Mutations in a minibinder against a Mycobacterium kubicae OsmC family protein

The starting design is an 81-residue minibinder that lays its first two helices against a helical surface of the OsmC family protein from Mycobacterium kubicae. All structures and binding effects described here are computed, and none has been tested by experiment.

Target sequence: MTELWVERTGTRRYTGHSSRGAQVLIGSEDVDGVFTPGELLKIALAACSGMSSDQPLARRLGDGYQAVVKVSGAADREQERYPLLQETLELDLSGLSEEEKDRVRLVVERAVDAVCTVGRTLKSGTEVKFEVADVG

Starting design: GADERLARRFWDYLVALAEDFAENHAGEGPSDDQIFDAAAAELETAYLRNDATEEAVRLFERVKRILRRAYREYAREKRRQ

A model of the two together, with the target as the first chain:
Amino acid sequence: MTELWVERTGTRRYTGHSSRGAQVLIGSEDVDGVFTPGELLKIALAACSGMSSDQPLARRLGDGYQAVVKVSGAADREQERYPLLQETLELDLSGLSEEEKDRVRLVVERAVDAVCTVGRTLKSGTEVKFEVADVG
Amino acid sequence: GADERLARRFWDYLVALAEDFAENHAGEGPSDDQIFDAAAAELETAYLRNDATEEAVRLFERVKRILRRAYREYAREKRRQ
Repeated sequence: MTELWVERTGTRRYTGHSSRGAQVLIGSEDVDGVFTPGELLKIALAACSGMSSDQPLARRLGDGYQAVVKVSGAADREQERYPLLQETLELDLSGLSEEEKDRVRLVVERAVDAVCTVGRTLKSGTEVKFEVADVG
Repeated sequence: GADERLARRFWDYLVALAEDFAENHAGEGPSDDQIFDAAAAELETAYLRNDATEEAVRLFERVKRILRRAYREYAREKRRQ
């Protein structure tokens, strides 16, 4: 199983790590070149949606197709949550008929609904356990 | 139970995939089982990703049997109309 952790590197600054060697820089909004935790949540959702639709899109548009998934959502500061996250998958469908475009929309929507783990987790909520351990 | 709930989660996507594979066949069309097999393989790839466990594989195999039975009924009914 892949291990994941974040390690503090300064005031409200962390580096995320995986046992597979991946890294991500995390910090406050005013720091150049890093993501905030909320931004990473949104990026994870957008990437999962794109990856969930990869096979049906590549079959229709070719293995080299380009895609951008835009994502947004403001925090509700009273409840400290994102009550709504919105995504838009942007594709060049200009080579397709209107029927083919409708088909793409349908298949992608069904794929994301069925297999996007991040999206399904956000929609249903998940249990989170937290503890402080003294390792010294 | 849980297997039937997961089958219902996958049903709409499975049918969409099956329709894709039925439409893309040239010449004499594939059988219902051939169409189902192609759709289920793509669904399986999407479900299991890179970190598939033996438990997830076995669960998908059980759910696939439910989906196949449902698909055979669906395809038969569609041809009657």

On binder helix 1, Arg9, Phe10, Asp12 and Tyr13 cover the patch formed by target Arg110, Ala111, Ala114 and Arg120. Binder Glu19 pairs with target Arg103, and Asp20 with target Arg59, Arg60 and Arg103. Helix 2 brings Glu42, Thr45 and Ala46 against target Gln55, Arg59 and Val115. Each variant mutates the best binder so far, called the incumbent.

Mutating alanine 16 to valine is predicted to improve binding. This helix 1 position keeps its backbone hydrogen bond to target Arg103, and the branched side chain now reaches target Leu106 and Val107. Burying these nonpolar groups probably accounts for the gain, although binder Asp12 draws away from target Arg110. The variant becomes the incumbent.

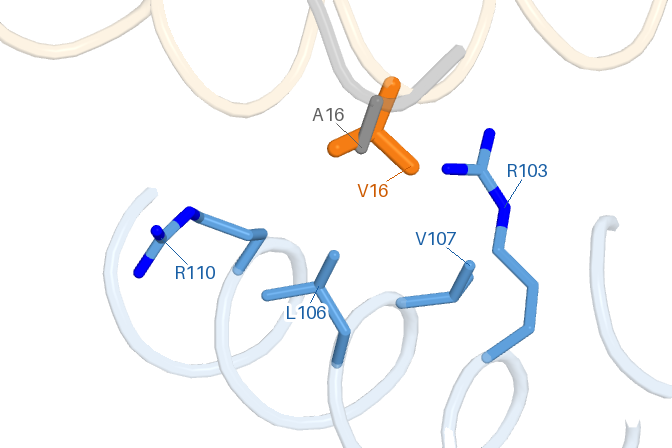
Alanine 16 to valine, with the old side chain in gray, the new one in orange, and target Arg103, Leu106, Val107 and Arg110 in blue. Only one of the repeated predictions is pictured each time, with dashes for its possible hydrogen bonds; the description keeps to bonds found in a majority of the models.

Phenylalanine 10 to leucine, aspartate 20 to glutamate and asparagine 50 to phenylalanine are together computed to be strongly unfavorable. Leu10 still rests on target Ala114, and loop residue Phe50 finds target Met51. The longer Glu20 keeps its salt bridges to target Arg59 and Arg60, but target Arg103 leaves binder Val16, Glu19 and position 20 for binder Glu23. That disrupted network may explain the loss, though no mutation is isolated.

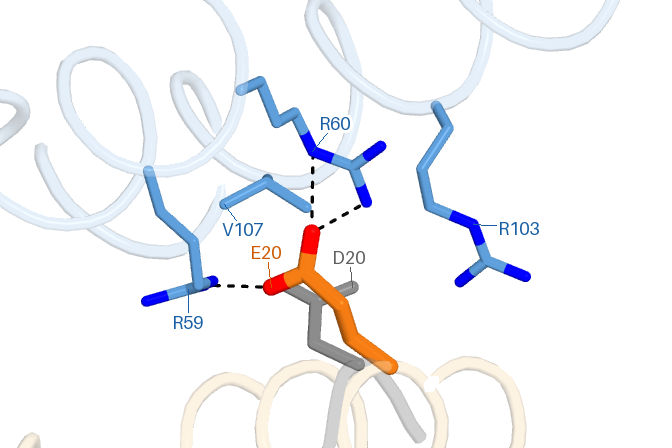
Aspartate 20 to glutamate, beside target Arg59, Arg60 and Arg103.

Combining valine 16 to tyrosine with threonine 45 to leucine is predicted to impair binding severely. The variant has no reliable placement on the target. Tyrosine may be too bulky for the spot valine fills at target Leu106 and Val107, and leucine removes a hydroxyl beside the polar target Gln55.

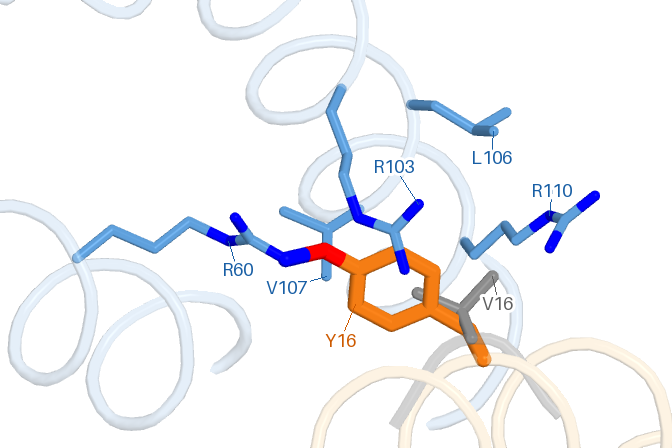
Valine 16 to tyrosine, near target Arg103, Leu106, Val107 and Arg110.

On its own, glutamate 42 to isoleucine is computed to be highly unfavorable. In the incumbent, this helix 2 glutamate lies against target Gln55 and forms a salt bridge with target Arg59. Isoleucine cannot pair with a charge, which plausibly explains why no dependable complex emerges.

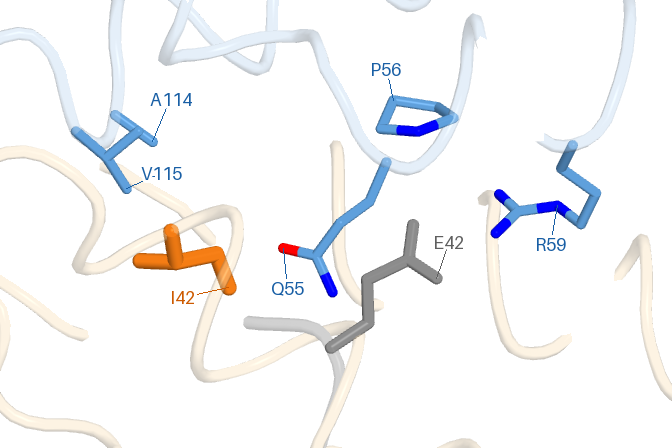
Glutamate 42 to isoleucine, overlaid on the earlier design's pose near target Gln55, Pro56 and Arg59.

A variant with arginine 9 to phenylalanine and aspartate 12 to phenylalanine is predicted to impair binding greatly. Its position on the target is uncertain. Arg9 had hydrogen-bonded to the backbone of target Ala114, while Asp12 only grazed target Arg110. Aromatic rings may be poorly suited to this polar stretch of the interface.

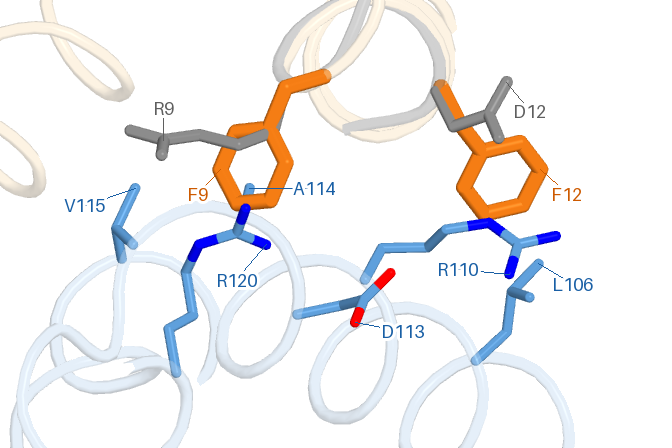
Arginine 9 and aspartate 12 to phenylalanine, overlaid on the earlier design's pose near target Arg110, Ala114 and Arg120.

Aspartate 12 to leucine, paired with asparagine 50 to glutamate, is computed to be very unfavorable. The original residues only brush target Arg110 and Thr117, respectively, and the variant cannot be placed with confidence. Such light contacts do not explain so large an effect.

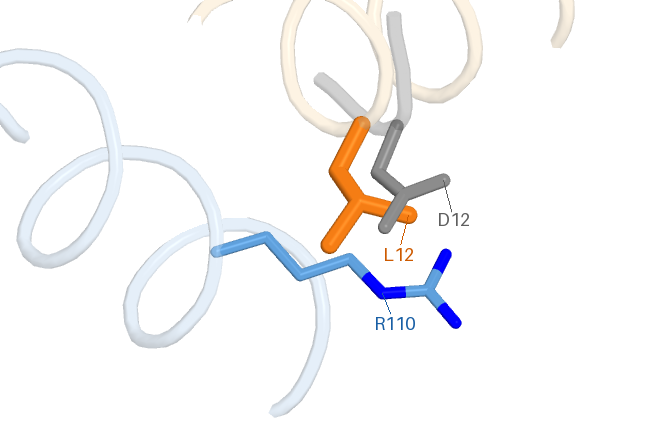
Aspartate 12 to leucine, next to target Arg110.

Leucine 17 to methionine, threonine 45 to histidine and alanine 46 to methionine are jointly predicted to impair binding sharply. In the incumbent, Leu17 skims target Arg59, while Thr45 and Ala46 sit against target Gln55 and Val115. Larger side chains might hold helix 2 away from the target, but there is no trustworthy pose to check this against.

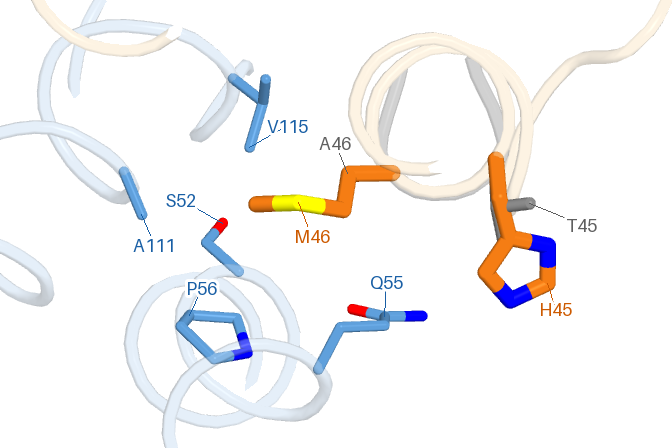
Alanine 46 to methionine and threonine 45 to histidine, near target Ser52, Gln55 and Val115.

The single mutation leucine 43 to lysine is computed to be strongly unfavorable. Leu43, on helix 2, makes only marginal contact with target Val115, and the variant's binding mode is unresolved. A charge here may disturb the binder's own packing or sit badly beside the nonpolar valine.

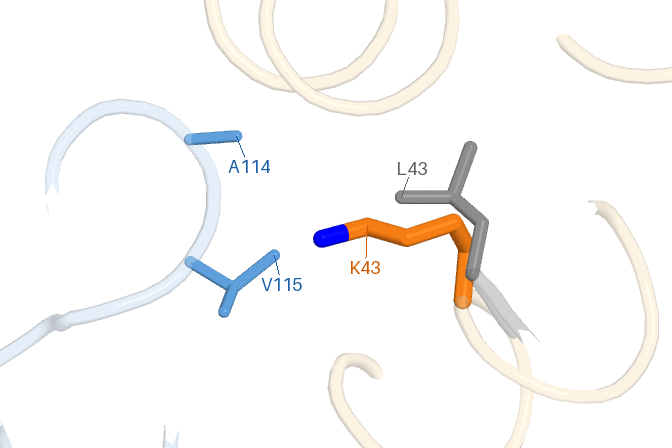
Leucine 43 to lysine, overlaid on the earlier design's pose near target Ala114 and Val115.

Changing glutamate 42 to serine is predicted to impair binding substantially. Serine scarcely reaches target Gln55 and Arg59, and that arginine loses its salt bridges to both position 42 and binder Asp20. Taken with the isoleucine variant, this suggests that the position needs glutamate's reach and negative charge, and that polarity alone is insufficient.

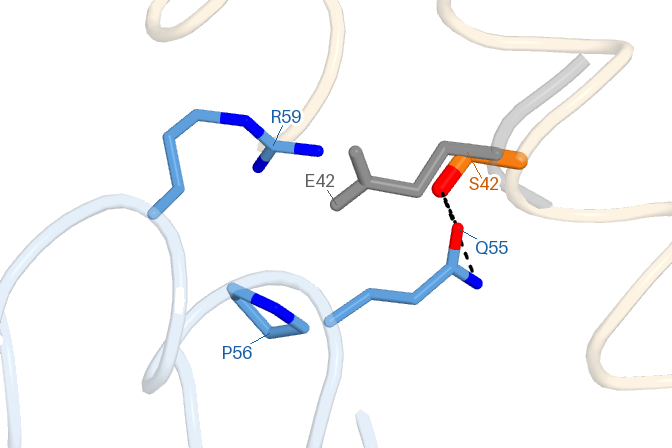
Glutamate 42 to serine, facing target Gln55, Pro56 and Arg59.

The combination of valine 16 to leucine, glutamate 19 to arginine and tyrosine 47 to phenylalanine is computed to be unfavorable. Leu16 still covers target Leu106 and Val107 and extends to target Arg110, but loses the backbone hydrogen bond to target Arg103. Arg19 replaces a salt bridge to the same Arg103 with a like charge, and Phe47 has no stable target contact. New salt bridges from binder Asp12 and Glu23 apparently do not compensate.

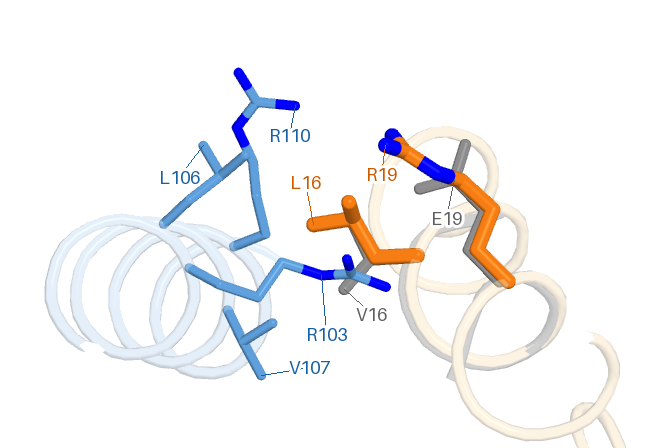
Valine 16 to leucine and glutamate 19 to arginine, with target Arg103, Leu106, Val107 and Arg110.

Arginine 9 to glutamine together with arginine 49 to isoleucine is predicted to improve binding. Gln9 keeps the hydrogen bond to the backbone of target Ala114 and adds one to target Arg120, where positive charges previously faced each other. In the loop, Ile49 gives up arginine's hydrogen bonds to target Cys48, Ser52 and Val115 but stays against the nonpolar target Met51. Relief of repulsion is a plausible contributor, although the mutations are not tested separately. Both pass into the new incumbent.

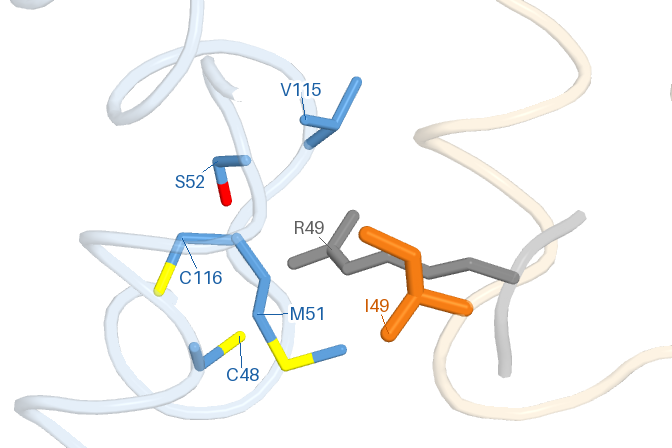
Arginine 49 to isoleucine, near target Cys48, Met51, Ser52 and Val115.

With glutamate 44 to arginine and alanine 46 to glycine, predicted binding is essentially unchanged. Position 44 has no lasting target contact in either form. Gly46 largely withdraws from target Val115, and neighboring contacts shift: binder Tyr13 replaces Phe10 on that valine, Glu42 replaces Leu17 on target Pro56, and Thr45 hydrogen-bonds to target Gln55. Gains and losses seem to cancel, and the incumbent stays.

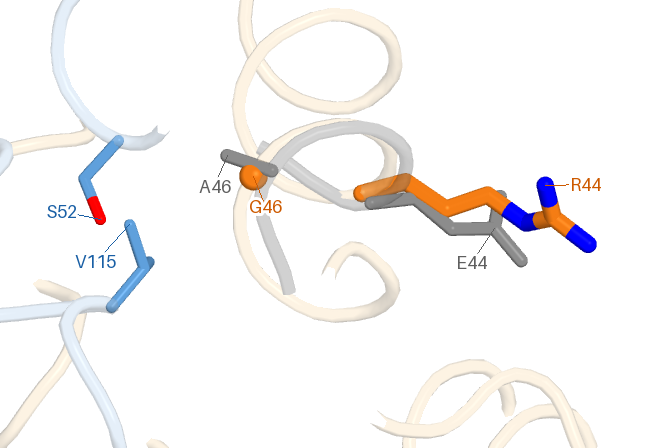
Alanine 46 to glycine and glutamate 44 to arginine, with target Ser52 and Val115.

Glutamate 28 to glutamine is computed to be neutral and is not retained. Neither side chain engages the target from this loop, so the charge there probably matters little.

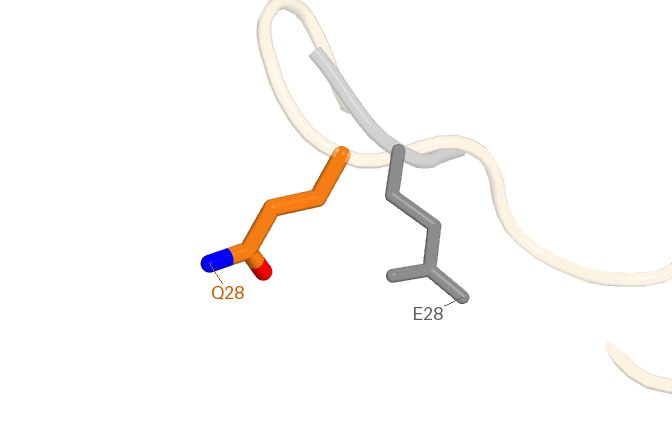
Glutamate 28 to glutamine, with no target residue near enough to be drawn.

Mutating histidine 25 to tyrosine along with alanine 46 to glycine leaves predicted binding about the same. Loop position 25 makes no steady contact before or after. Gly46 again loosens the contact with target Val115 as binder Glu42 meets target Pro56. Neither mutation is adopted here.

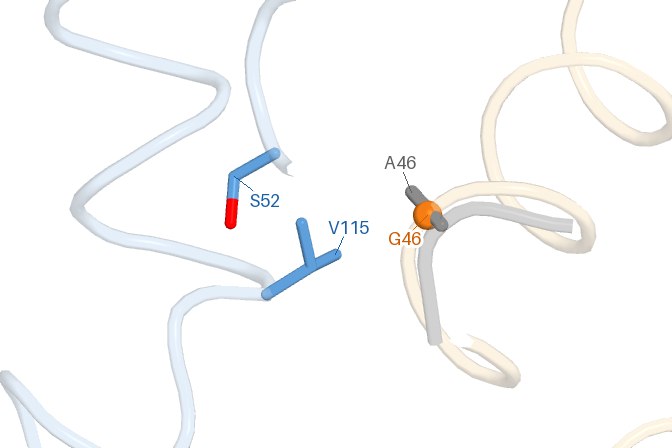
Alanine 46 to glycine, beside target Ser52 and Val115.

Glutamine 9 to phenylalanine, aspartate 12 to alanine and aspartate 20 to leucine are collectively computed to be highly unfavorable. No credible pose results. The mutations remove the amide that bonds to target Arg120, the acid beside target Arg110, and the acid bridging target Arg59, Arg60 and Arg103. Nonpolar replacements presumably leave these arginines short of partners.

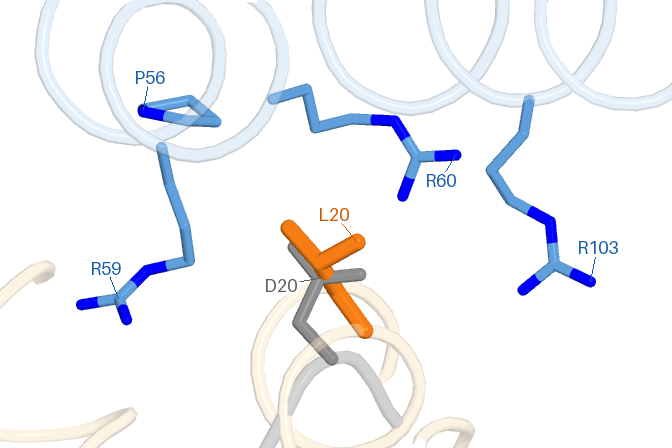
Aspartate 20 to leucine, among target Pro56, Arg59, Arg60 and Arg103.

Alone, alanine 46 to glycine has no appreciable predicted effect, and the incumbent stands. The weakened contact with target Val115 again comes with binder Tyr13 reaching that valine, Glu42 reaching target Pro56, and Thr45 bonding to target Gln55. Glycine is thus sufficient for this rearrangement, perhaps because losing the methyl group lets helix 2 settle differently.

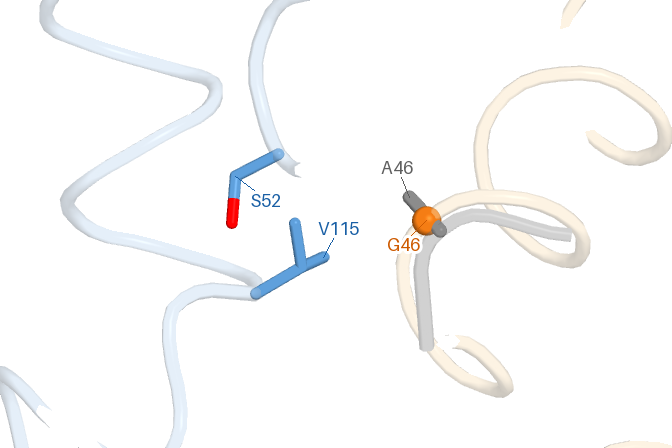
Alanine 46 to glycine, shown with target Ser52 and Val115.

A variant carrying glutamine 9 to glutamate, glutamate 42 to threonine and alanine 46 to valine is predicted to impair binding severely. Its bound arrangement is unreliable. Glu9 could in principle pair with target Arg120, but Thr42 cannot form the salt bridge to target Arg59, and Val46 may crowd target Val115. The earlier single mutations make position 42 a likely contributor.

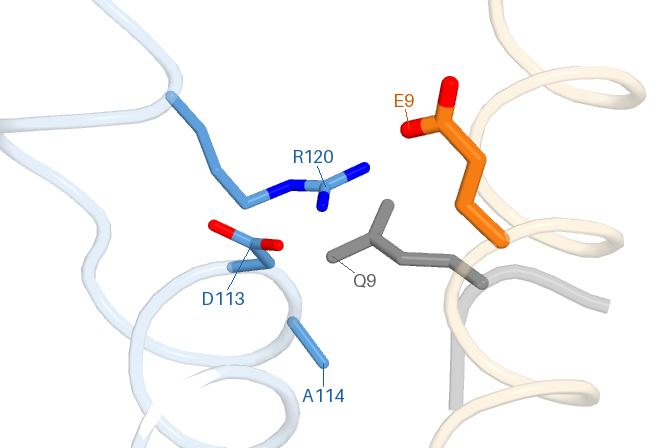
Glutamine 9 to glutamate, near target Asp113, Ala114 and Arg120.

Threonine 45 to serine, alanine 46 to glycine and valine 57 to alanine are together computed to be favorable. Ser45 hydrogen-bonds to target Gln55, which threonine had simply rested against. The shifts associated with Gly46 recur, and binder Asn50 settles onto target Thr117. Position 57, on helix 3, stays out of the interface. Since glycine alone is neutral, the gain presumably involves Ser45, Ala57 or their interplay with it. The variant becomes the incumbent.

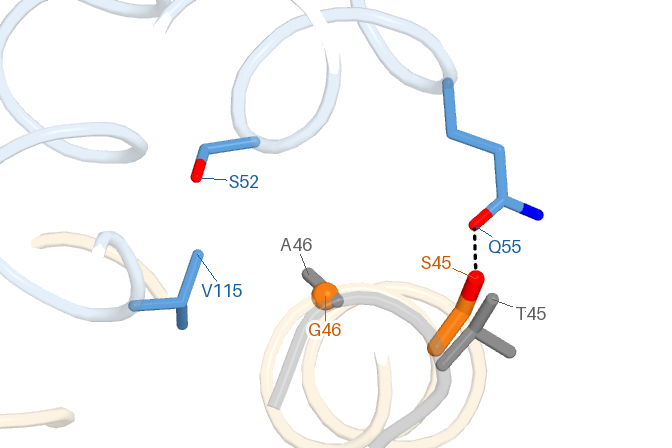
Alanine 46 to glycine and threonine 45 to serine, with target Ser52, Gln55 and Val115.

Glutamate 42 to arginine with tyrosine 47 to leucine is predicted to impair binding greatly. The variant finds no well-defined position on the target. Tyr47 had only skimmed target Val115, whereas Glu42 lay along target Gln55 and Pro56 and paired with target Arg59. Repulsion from that arginine is a likely factor, consistent with the cost of every other variant lacking Glu42.

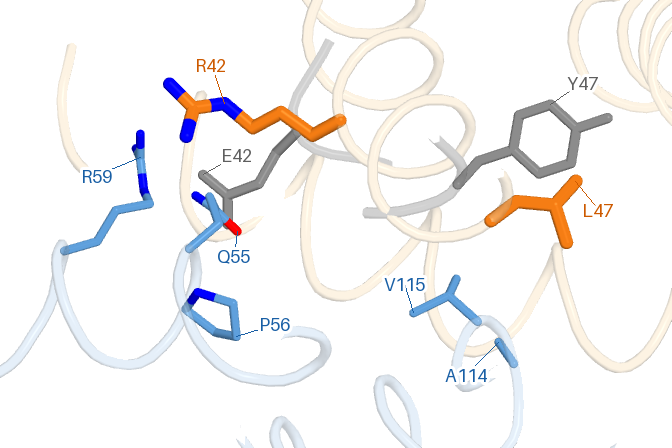
Glutamate 42 to arginine and tyrosine 47 to leucine, near target Gln55, Arg59 and Val115.

The best design overall carries arginine 9 to glutamine, alanine 16 to valine, threonine 45 to serine, alanine 46 to glycine, arginine 49 to isoleucine and valine 57 to alanine. It is predicted to bind far better than the starting design, and its interface is modeled with confidence.

Final design: GADERLARQFWDYLVVLAEDFAENHAGEGPSDDQIFDAAAAELESGYLINDATEEAARLFERVKRILRRAYREYAREKRRQ

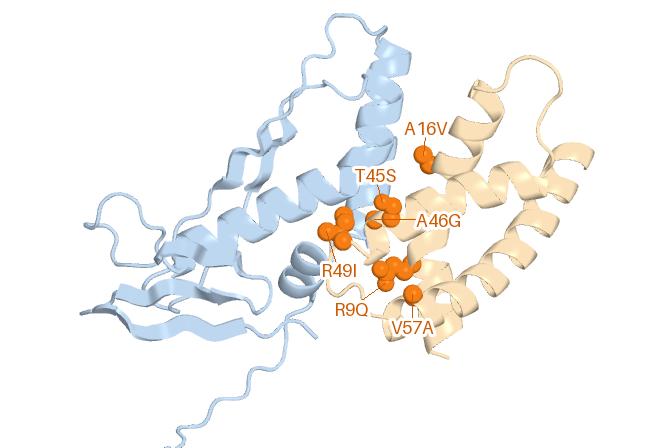
The final complex, with the target in pale blue, the binder in pale orange, and side chains that differ from the start as orange spheres.

The predictions favor a binder that meets this target's arginines with acidic or neutral polar side chains. Binder Glu42 pairs with target Arg59 and has the clearest support from single mutations. Asp20 bridges target Arg59, Arg60 and Arg103, Glu19 shares the last of these, Asp12 lies against target Arg110, and Gln9 hydrogen-bonds to target Ala114 and Arg120.

The nonpolar contacts appear to need a close fit: a compact Val16 on target Leu106 and Val107, aromatic Phe10 and Tyr13 around target Ala114, Phe21 along target Arg59, and Ile49 on target Met51. Small residues are favored at binder positions 45 and 46, with a hydroxyl facing target Gln55. The predictions argue against replacing binder Glu42 or placing lysine at position 43. Less directly, because these mutations come in combinations, they also disfavor altering the binder's acids at 12, 19 and 20, aromatic rings at 9 and 16, and added bulk at 45 and 46.